Editing a minibinder against a protein tyrosine phosphatase

The target is a protein tyrosine phosphatase.

Target sequence: MVHVLFVCLGNICRSPTAQGVFTKMVEEEGLSHLIAIDSAGTHAYHRGEPPDSRAQSAAARRQVDLSGLRARVFTAEDFERFDYVLAMDRENHAHLEAICPDHHRAKLRLFLEFAPHLEVDEVPDPYYGGTAGFDRVLDLIEEASRGLIEEIRRNHLR

Starting binder: QPPSAEDKALYVELNAEINDLQERLEEPDAHAFFQEFFEAYRSGELEARAEAIFARYRGRVRV

Structure prediction before any mutation:
């Protein structure tokens, strides 16, 4: 079983969207029995909250249901439990690095590393933006999710 | 100044308390608290400043 964790600031916009999109894509690829997926936030402020309604609406238009997800806080134990700890931006990465054990450092990566052709290495925070920001987040997440599946097939499923 | 191993260990030790306080603050204070705390860590000032930061924000907790 390969364990994948998506991390953003509040776990209400970017990381739950990534969890939902990647879960659907893994199901479509027939890999649900081999890949486990979760998300978390670097901030505790939104703990227990559902995803942002704008994120849910944008995902729903692409047949991705986020309504059952609830925000949780990342802990150092997640570095033991997950094979991939994927930060949405450099600020998320810095916060995770602060609590990352040295021997798990390789697990911590930027999510957009799996979509290098985009020449953008951060998923922008849509929280203070309009509807177009949420669609842009979805576009970036879908592309990186395709690359991540190929990475997992190449390195973990043979 | 990069954080020392001692500052990292202290940050890890305090992480649960940071999270507990953060979820009891209004959003602007929750964001400010986390940013101030993380900056103290990043600048190598965590041991000197942590207690004062906690004390200041505990006074702002919502009832």
């Amino acid at each position: 079983m390969v364990h994948v964790l998506f991390v953003c600031l509040g776990n209400i916009c970017r990381s739950p969207t990534a969890q939902g999109v990647f879960t659907k894509m893994v199901e479509e690829e027939g890999l649900s029995h081999l890949i486990a997926i979760d998300s978390a936030g670097t901030h505790a402020y939104h703990r227990g909250e559902p995803p942002d309604s704008r994120a849910q609406s944008a995902a729903a238009r692409r047949q991705v249901d986020l309504s059952g997800l609830r925000a949780r806080v990342f802990t150092a134990e997640d570095f033991e439990r997950f094979d991939y700890v994927l930060a949405m931006d450099r600020e998320n990465h810095a916060h995770l690095e602060a609590i990352c054990p040295d021997h798990h450092r390789a697990k911590l990566r930027l999510f957009l590393e799996f979509a290098p052709h985009l020449e953008v290495d951060e998923v922008p925070d849509p929280y203070y933006g309009g509807t177009a920001g949420f669609d842009r987040v979805l576009d970036l997440i879908e592309e990186a999710s395709r690359g991540l599946i190929e990475e997992i097939r190449r390195n973990h499923l043979r | 100044q990069p954080p020392s191993a001692e500052d990292k260990a202290l940050y890890v030790e305090l992480n649960a308390e940071i999270n507990d306080l953060q979820e009891r603050l209004e959003e602007p204070d929750a964001h400010a608290f986390f940013q101030e705390f993380f900056e103290a860590y990043r600048s190598g000032e965590l041991e000197a400043r942590a207690e004062a930061i906690f004390a200041r924000y505990r006074g702002r907790v919502r009832v």

Every structure and every effect on binding described here is a computed prediction, not a measurement.

1. What does F38->R do to the starting design, the first reference? The modelled interaction gets much weaker. F38, in the binder's second helix, rests against target A94 and H95, whereas the variant has no reliable pose. A flexible, charged side chain probably suits this patch poorly compared with a flat, nonpolar ring.

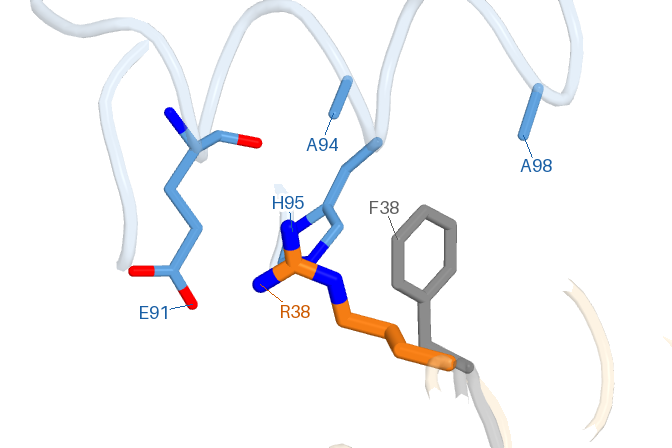
F38->R overlaid on the reference pose, with the old side chain in gray, the new one in orange and target E91, A94, H95 and A98 in blue. The close-ups each come from a single predicted structure, whose polar contacts are dashed; a bond that most other predictions lack is treated as absent in the text.

2. How does L25->S, in a binder loop, fare? It is predicted to impair binding severely. L25 only grazes target Y45, so its contacts do not explain why the variant cannot be placed with confidence. The leucine may help support the binder's own shape.

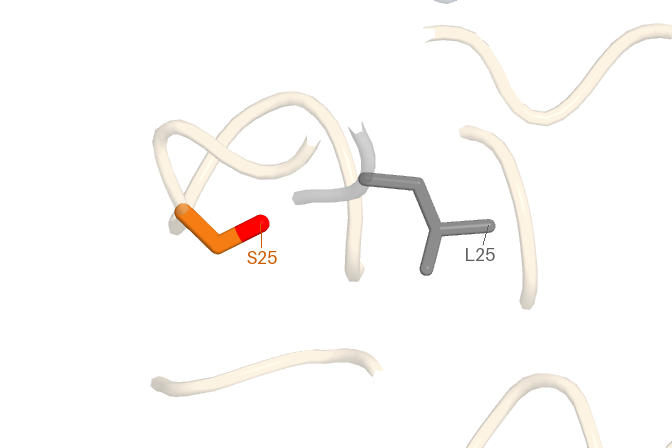
L25->S overlaid on the reference pose, with no target residue near enough to be drawn.

3. What follows from K8->M in the first helix? The modelled interface deteriorates sharply. Binder K8 forms a salt bridge with target D102 and hydrogen bonds to the backbone of E97 and C100, and the variant finds no convincing pose. Methionine can make none of these bonds, a loss that seems to outweigh any relief from the like charge of target R105 nearby.

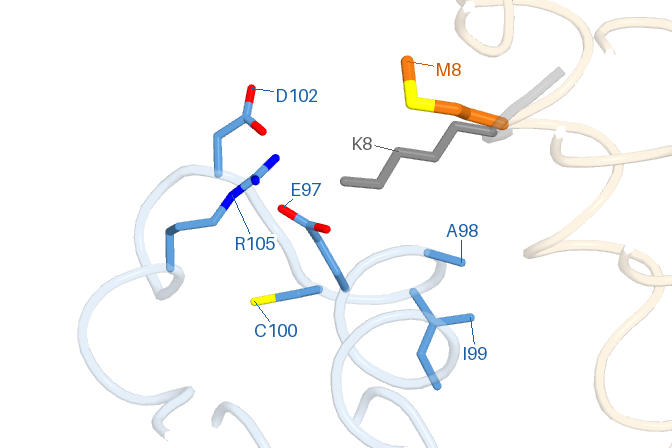
K8->M overlaid on the reference pose, beside target E97, C100, D102 and R105.

4. What happens when E27->R reverses a charge in the second helix? The predicted effect is negative. Binder E27 lies against target Y45, hydrogen bonds to it through the backbone and also bonds to target Y127. Arginine's broad tip may fit poorly among these tyrosines, but the variant's placement is too uncertain to tell.

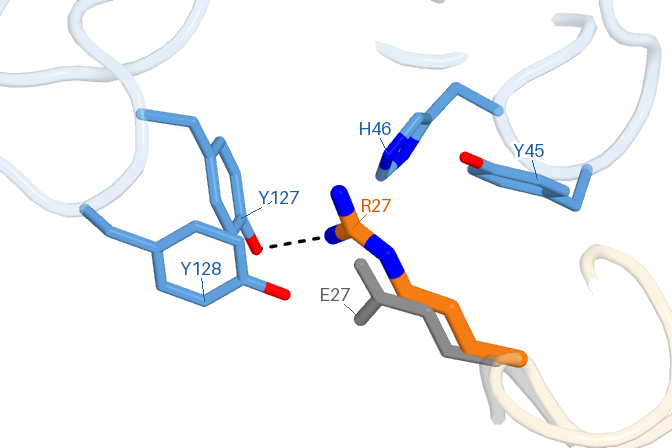
E27->R near target Y45, H46, Y127 and Y128.

5. How does the binder respond to F38->I? The modelled interaction becomes far weaker. The ring's contact with target A94 and H95 gives way to an unsettled pose. Isoleucine is also nonpolar, which suggests that size and shape matter here as well as hydrophobicity.

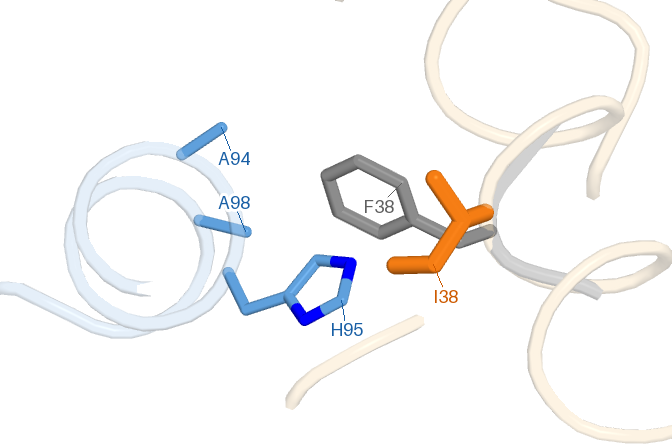
F38->I overlaid on the reference pose, facing target A94, H95 and A98.

6. What comes of the pair E27->R/Y41->I? The predicted effect is strongly negative. In the reference, binder E27 meets target Y45 and Y127, while Y41, further along the second helix, covers target A98. The variant has no dependable pose. Since E27->R alone costs less, losing the ring at position 41 probably adds to the damage.

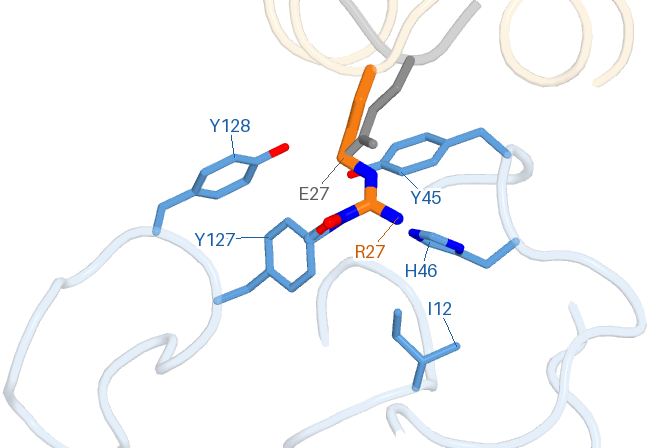
The E27->R edit of this pair, with target I12, Y45, H46, Y127 and Y128.

7. What is the effect of F34->V in the second helix? The modelled interface improves, and this variant replaces the starting design as the reference. Binder F34 touches target H43 and H95, whereas valine reaches only H43. Elsewhere, binder N19, Q22 and H31 gain packing against target V73, A44 and Y45 respectively, although binder E27 loses its backbone hydrogen bond to Y45. The smaller side chain may let both helices settle more snugly.

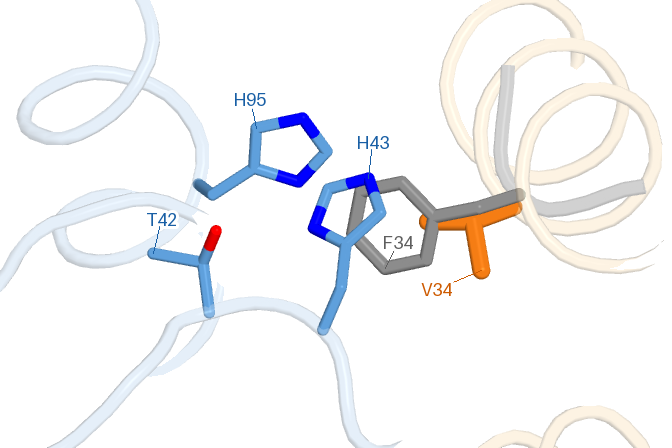
F34->V beside target T42, H43 and H95.

8. Where does D7->Q/E23->L, in the first helix, lead? It is predicted to improve binding, and both edits are carried forward. Position 7 has no lasting target contact with either side chain. Binder E23 touches target A44 and forms a salt bridge with R47, while leucine simply lies against R47. Binder K8 also gains contact with target A98. Leucine may suit the nonpolar stretch of the arginine side chain, but neither edit is tested alone, so neither can take the credit.

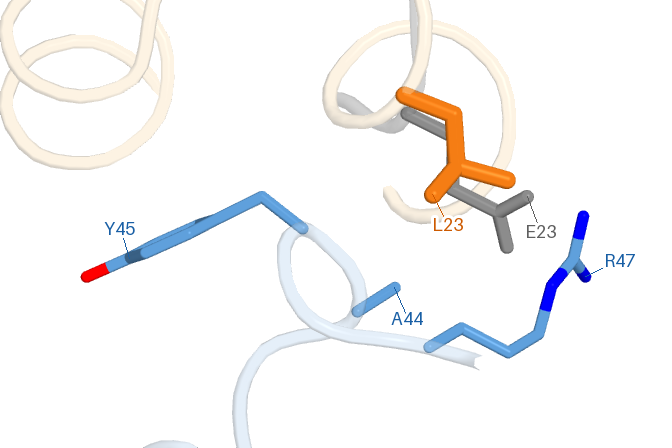
The E23->L edit, with target A44, Y45 and R47.

9. What about V12->L/N19->V, in the same helix? The modelled interaction gets weaker, so the reference stands. Position 12 touches target I99 either way, while position 19 keeps target V73 but lets go of A44. Binder L23 picks up A44, yet binder Q22 loses its packing against target Y45 and its hydrogen bond to that residue's backbone. This disturbance may explain the decline, though it cannot be assigned to one edit.

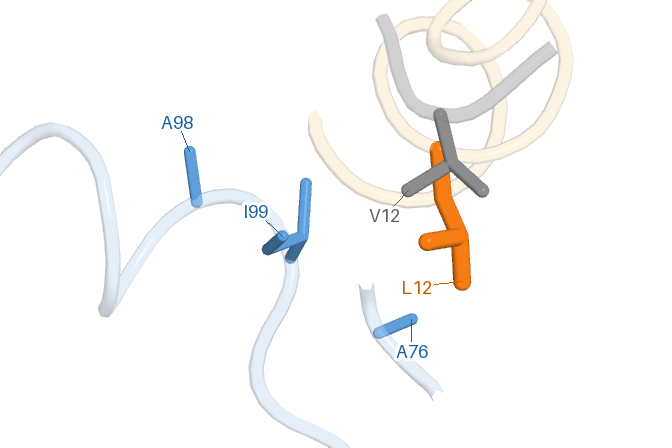
The V12->L edit, with target A76, A98 and I99.

10. How does E27->K turn out? The modelled interaction gets stronger, making this variant the reference. By now binder E27 only rests against target Y45. Lysine keeps that contact, adds target H46 and forms a salt bridge with target E49, a likely source of the gain. Positive charge alone may not be enough, since arginine fares worse here, albeit in an earlier reference.

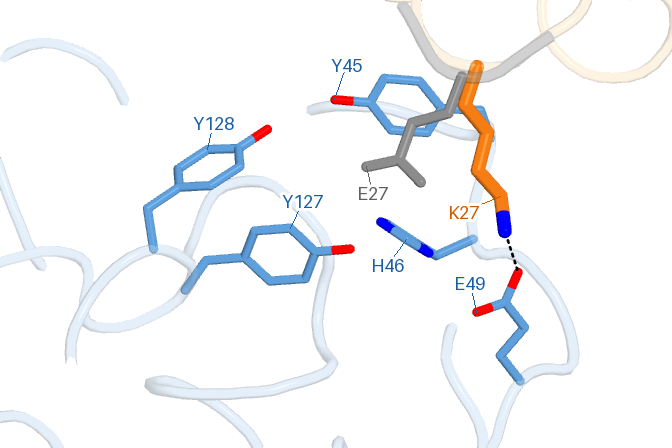
E27->K among target Y45, H46, E49, Y127 and Y128.

11. What does K8->S/Q22->R bring? The modelled interface deteriorates badly, and no clear pose emerges. Serine is probably too short to reproduce binder K8's bonds to target E97, C100 and D102. Binder Q22, in the first helix, nestles against target H43, A44 and Y45 and hydrogen bonds to the backbone of the last two, a niche that arginine may overfill. Either edit could be responsible.

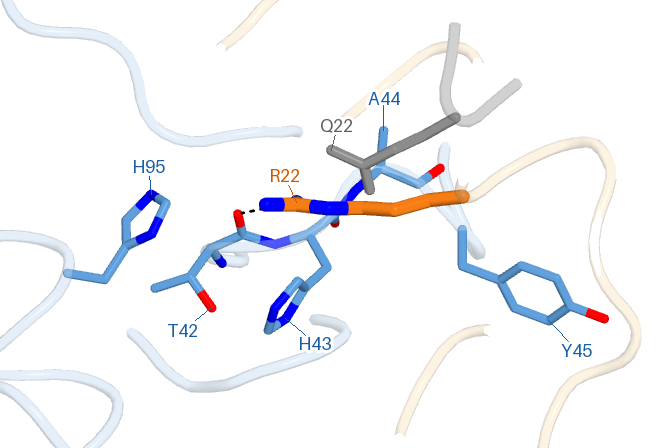
The Q22->R edit, with target T42, H43, A44, Y45 and H95.

12. What is the result of F38->M? It is predicted to impair binding greatly. Binder F38 now spans target A94, H95 and A98, and with methionine the binder cannot be positioned reliably. A flexible nonpolar chain thus fails to replace the ring, as the branched one does, pointing to a need for a broad, rigid surface against this target helix.

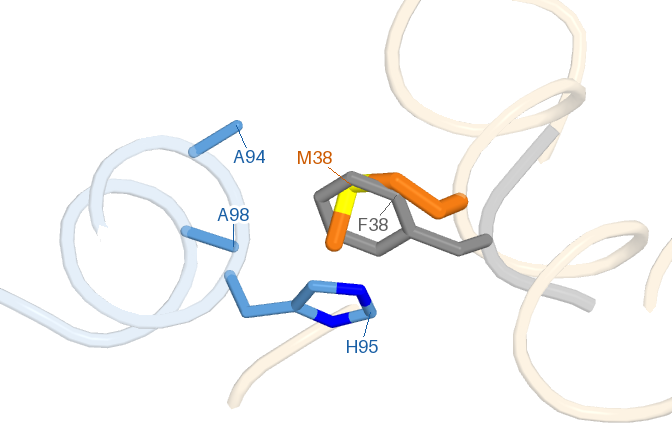
F38->M facing target A94, H95 and A98.

13. How does Q22->M affect the design? The predicted effect is large and negative. Methionine still touches target H43 and A44, but loses glutamine's contact with Y45 and its hydrogen bonds to the target backbone. Binder N19 also parts from target A44 and V73, and binder F38 from target A98. The two side chains are similar in size, so glutamine's amide appears to be what holds this region in place.

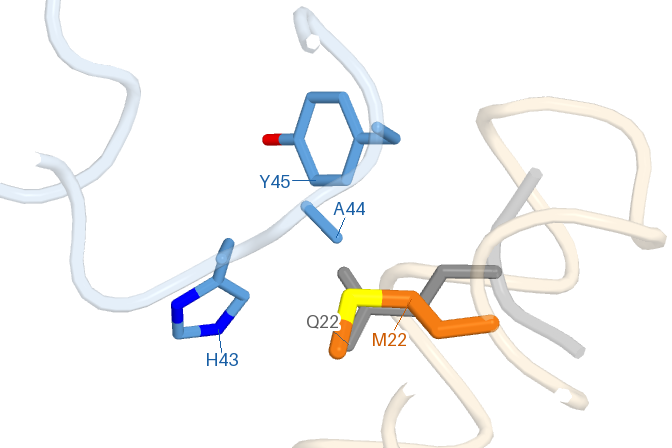
Q22->M beside target H43, A44 and Y45.

14. What happens with K27->I/F38->Q? The modelled interaction weakens greatly, and the pose shifts. Isoleucine keeps none of lysine's contacts with target Y45, H46 and E49. Position 38 leaves target A94, H95 and A98 to touch H43 and E91 and hydrogen bond to T42. Binder Y11 and V12 gain contacts with target H95 and A98 respectively, but binder K8 loses its hydrogen bonds and salt bridge. The new contacts apparently cannot make up for the lost ones, although each edit's share is unknown.

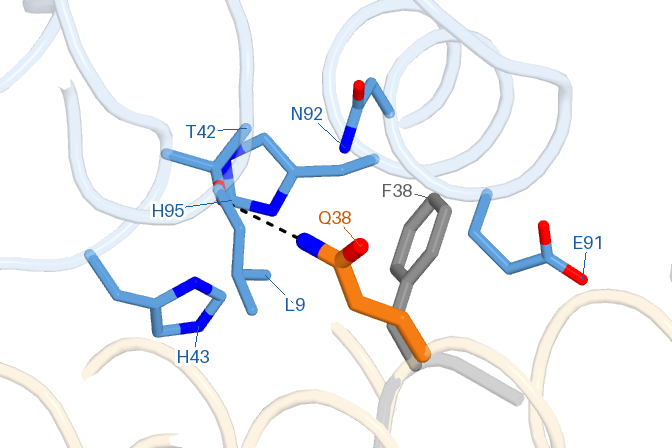
The F38->Q edit, with the reference binder overlaid on the variant's pose near target T42, H43, E91 and H95.

15. What does Y41->M change? The modelled interface deteriorates markedly. Binder Y41 covers target A98, whereas the methionine variant has no trustworthy pose. Together with the earlier pair containing Y41->I, this suggests that a wide ring suits the small alanine better than an aliphatic chain does.

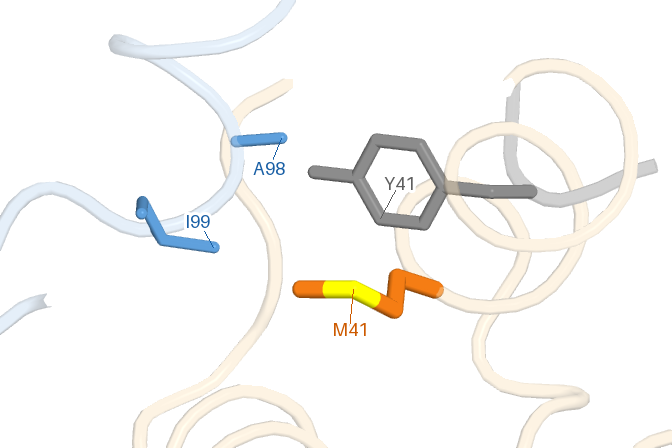
Y41->M next to target A98 and I99.

16. How does N19->S/H31->N, with an edit in each helix, perform? It is predicted to impair binding heavily. Binder N19 touches target A44 and V73, and binder H31 both leans on target Y45 and hydrogen bonds to it. The smaller replacements may fall short of these partners, but the pose is uncertain and the two effects cannot be separated.

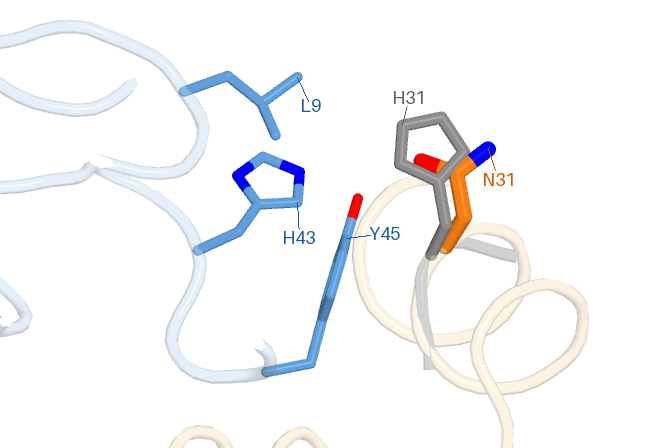
The H31->N edit overlaid on the reference pose, near target L9, H43 and Y45.

The best design is variant 10, which carries D7->Q/E23->L/E27->K/F34->V. Its interface is modelled with confidence, and its predicted interaction is much stronger than that of the starting binder.

Final binder: QPPSAEQKALYVELNAEINDLQLRLEKPDAHAFVQEFFEAYRSGELEARAEAIFARYRGRVRV

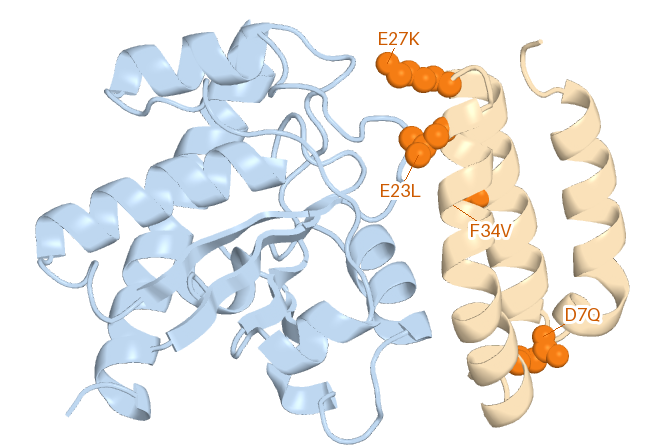
The final complex, with the target in pale blue, the binder in pale orange and the side chains that differ from the start as orange spheres.

Against the target helix bearing A94, H95, A98 and I99, the predictions favor a largely nonpolar binder face, with aromatic rings at F38 and Y41 alongside Y11 and V12. At the end of that helix they favor lysine at binder position 8, which reaches both the target backbone and D102.

Along the target loop from H43 to E49, they favor glutamine at binder position 22 for backbone hydrogen bonds, lysine at 27 to pair with target E49, and a compact valine at 34 against target H43. Binder N19, L23, A30 and H31 complete this surface, though none is tested alone.

The predictions argue against trading the rings at binder positions 38 and 41 for nonaromatic side chains, stripping the bonding groups from K8 or Q22, and assuming that arginine can stand in for lysine at 27. They also favor keeping binder L25, even though it hardly meets the target.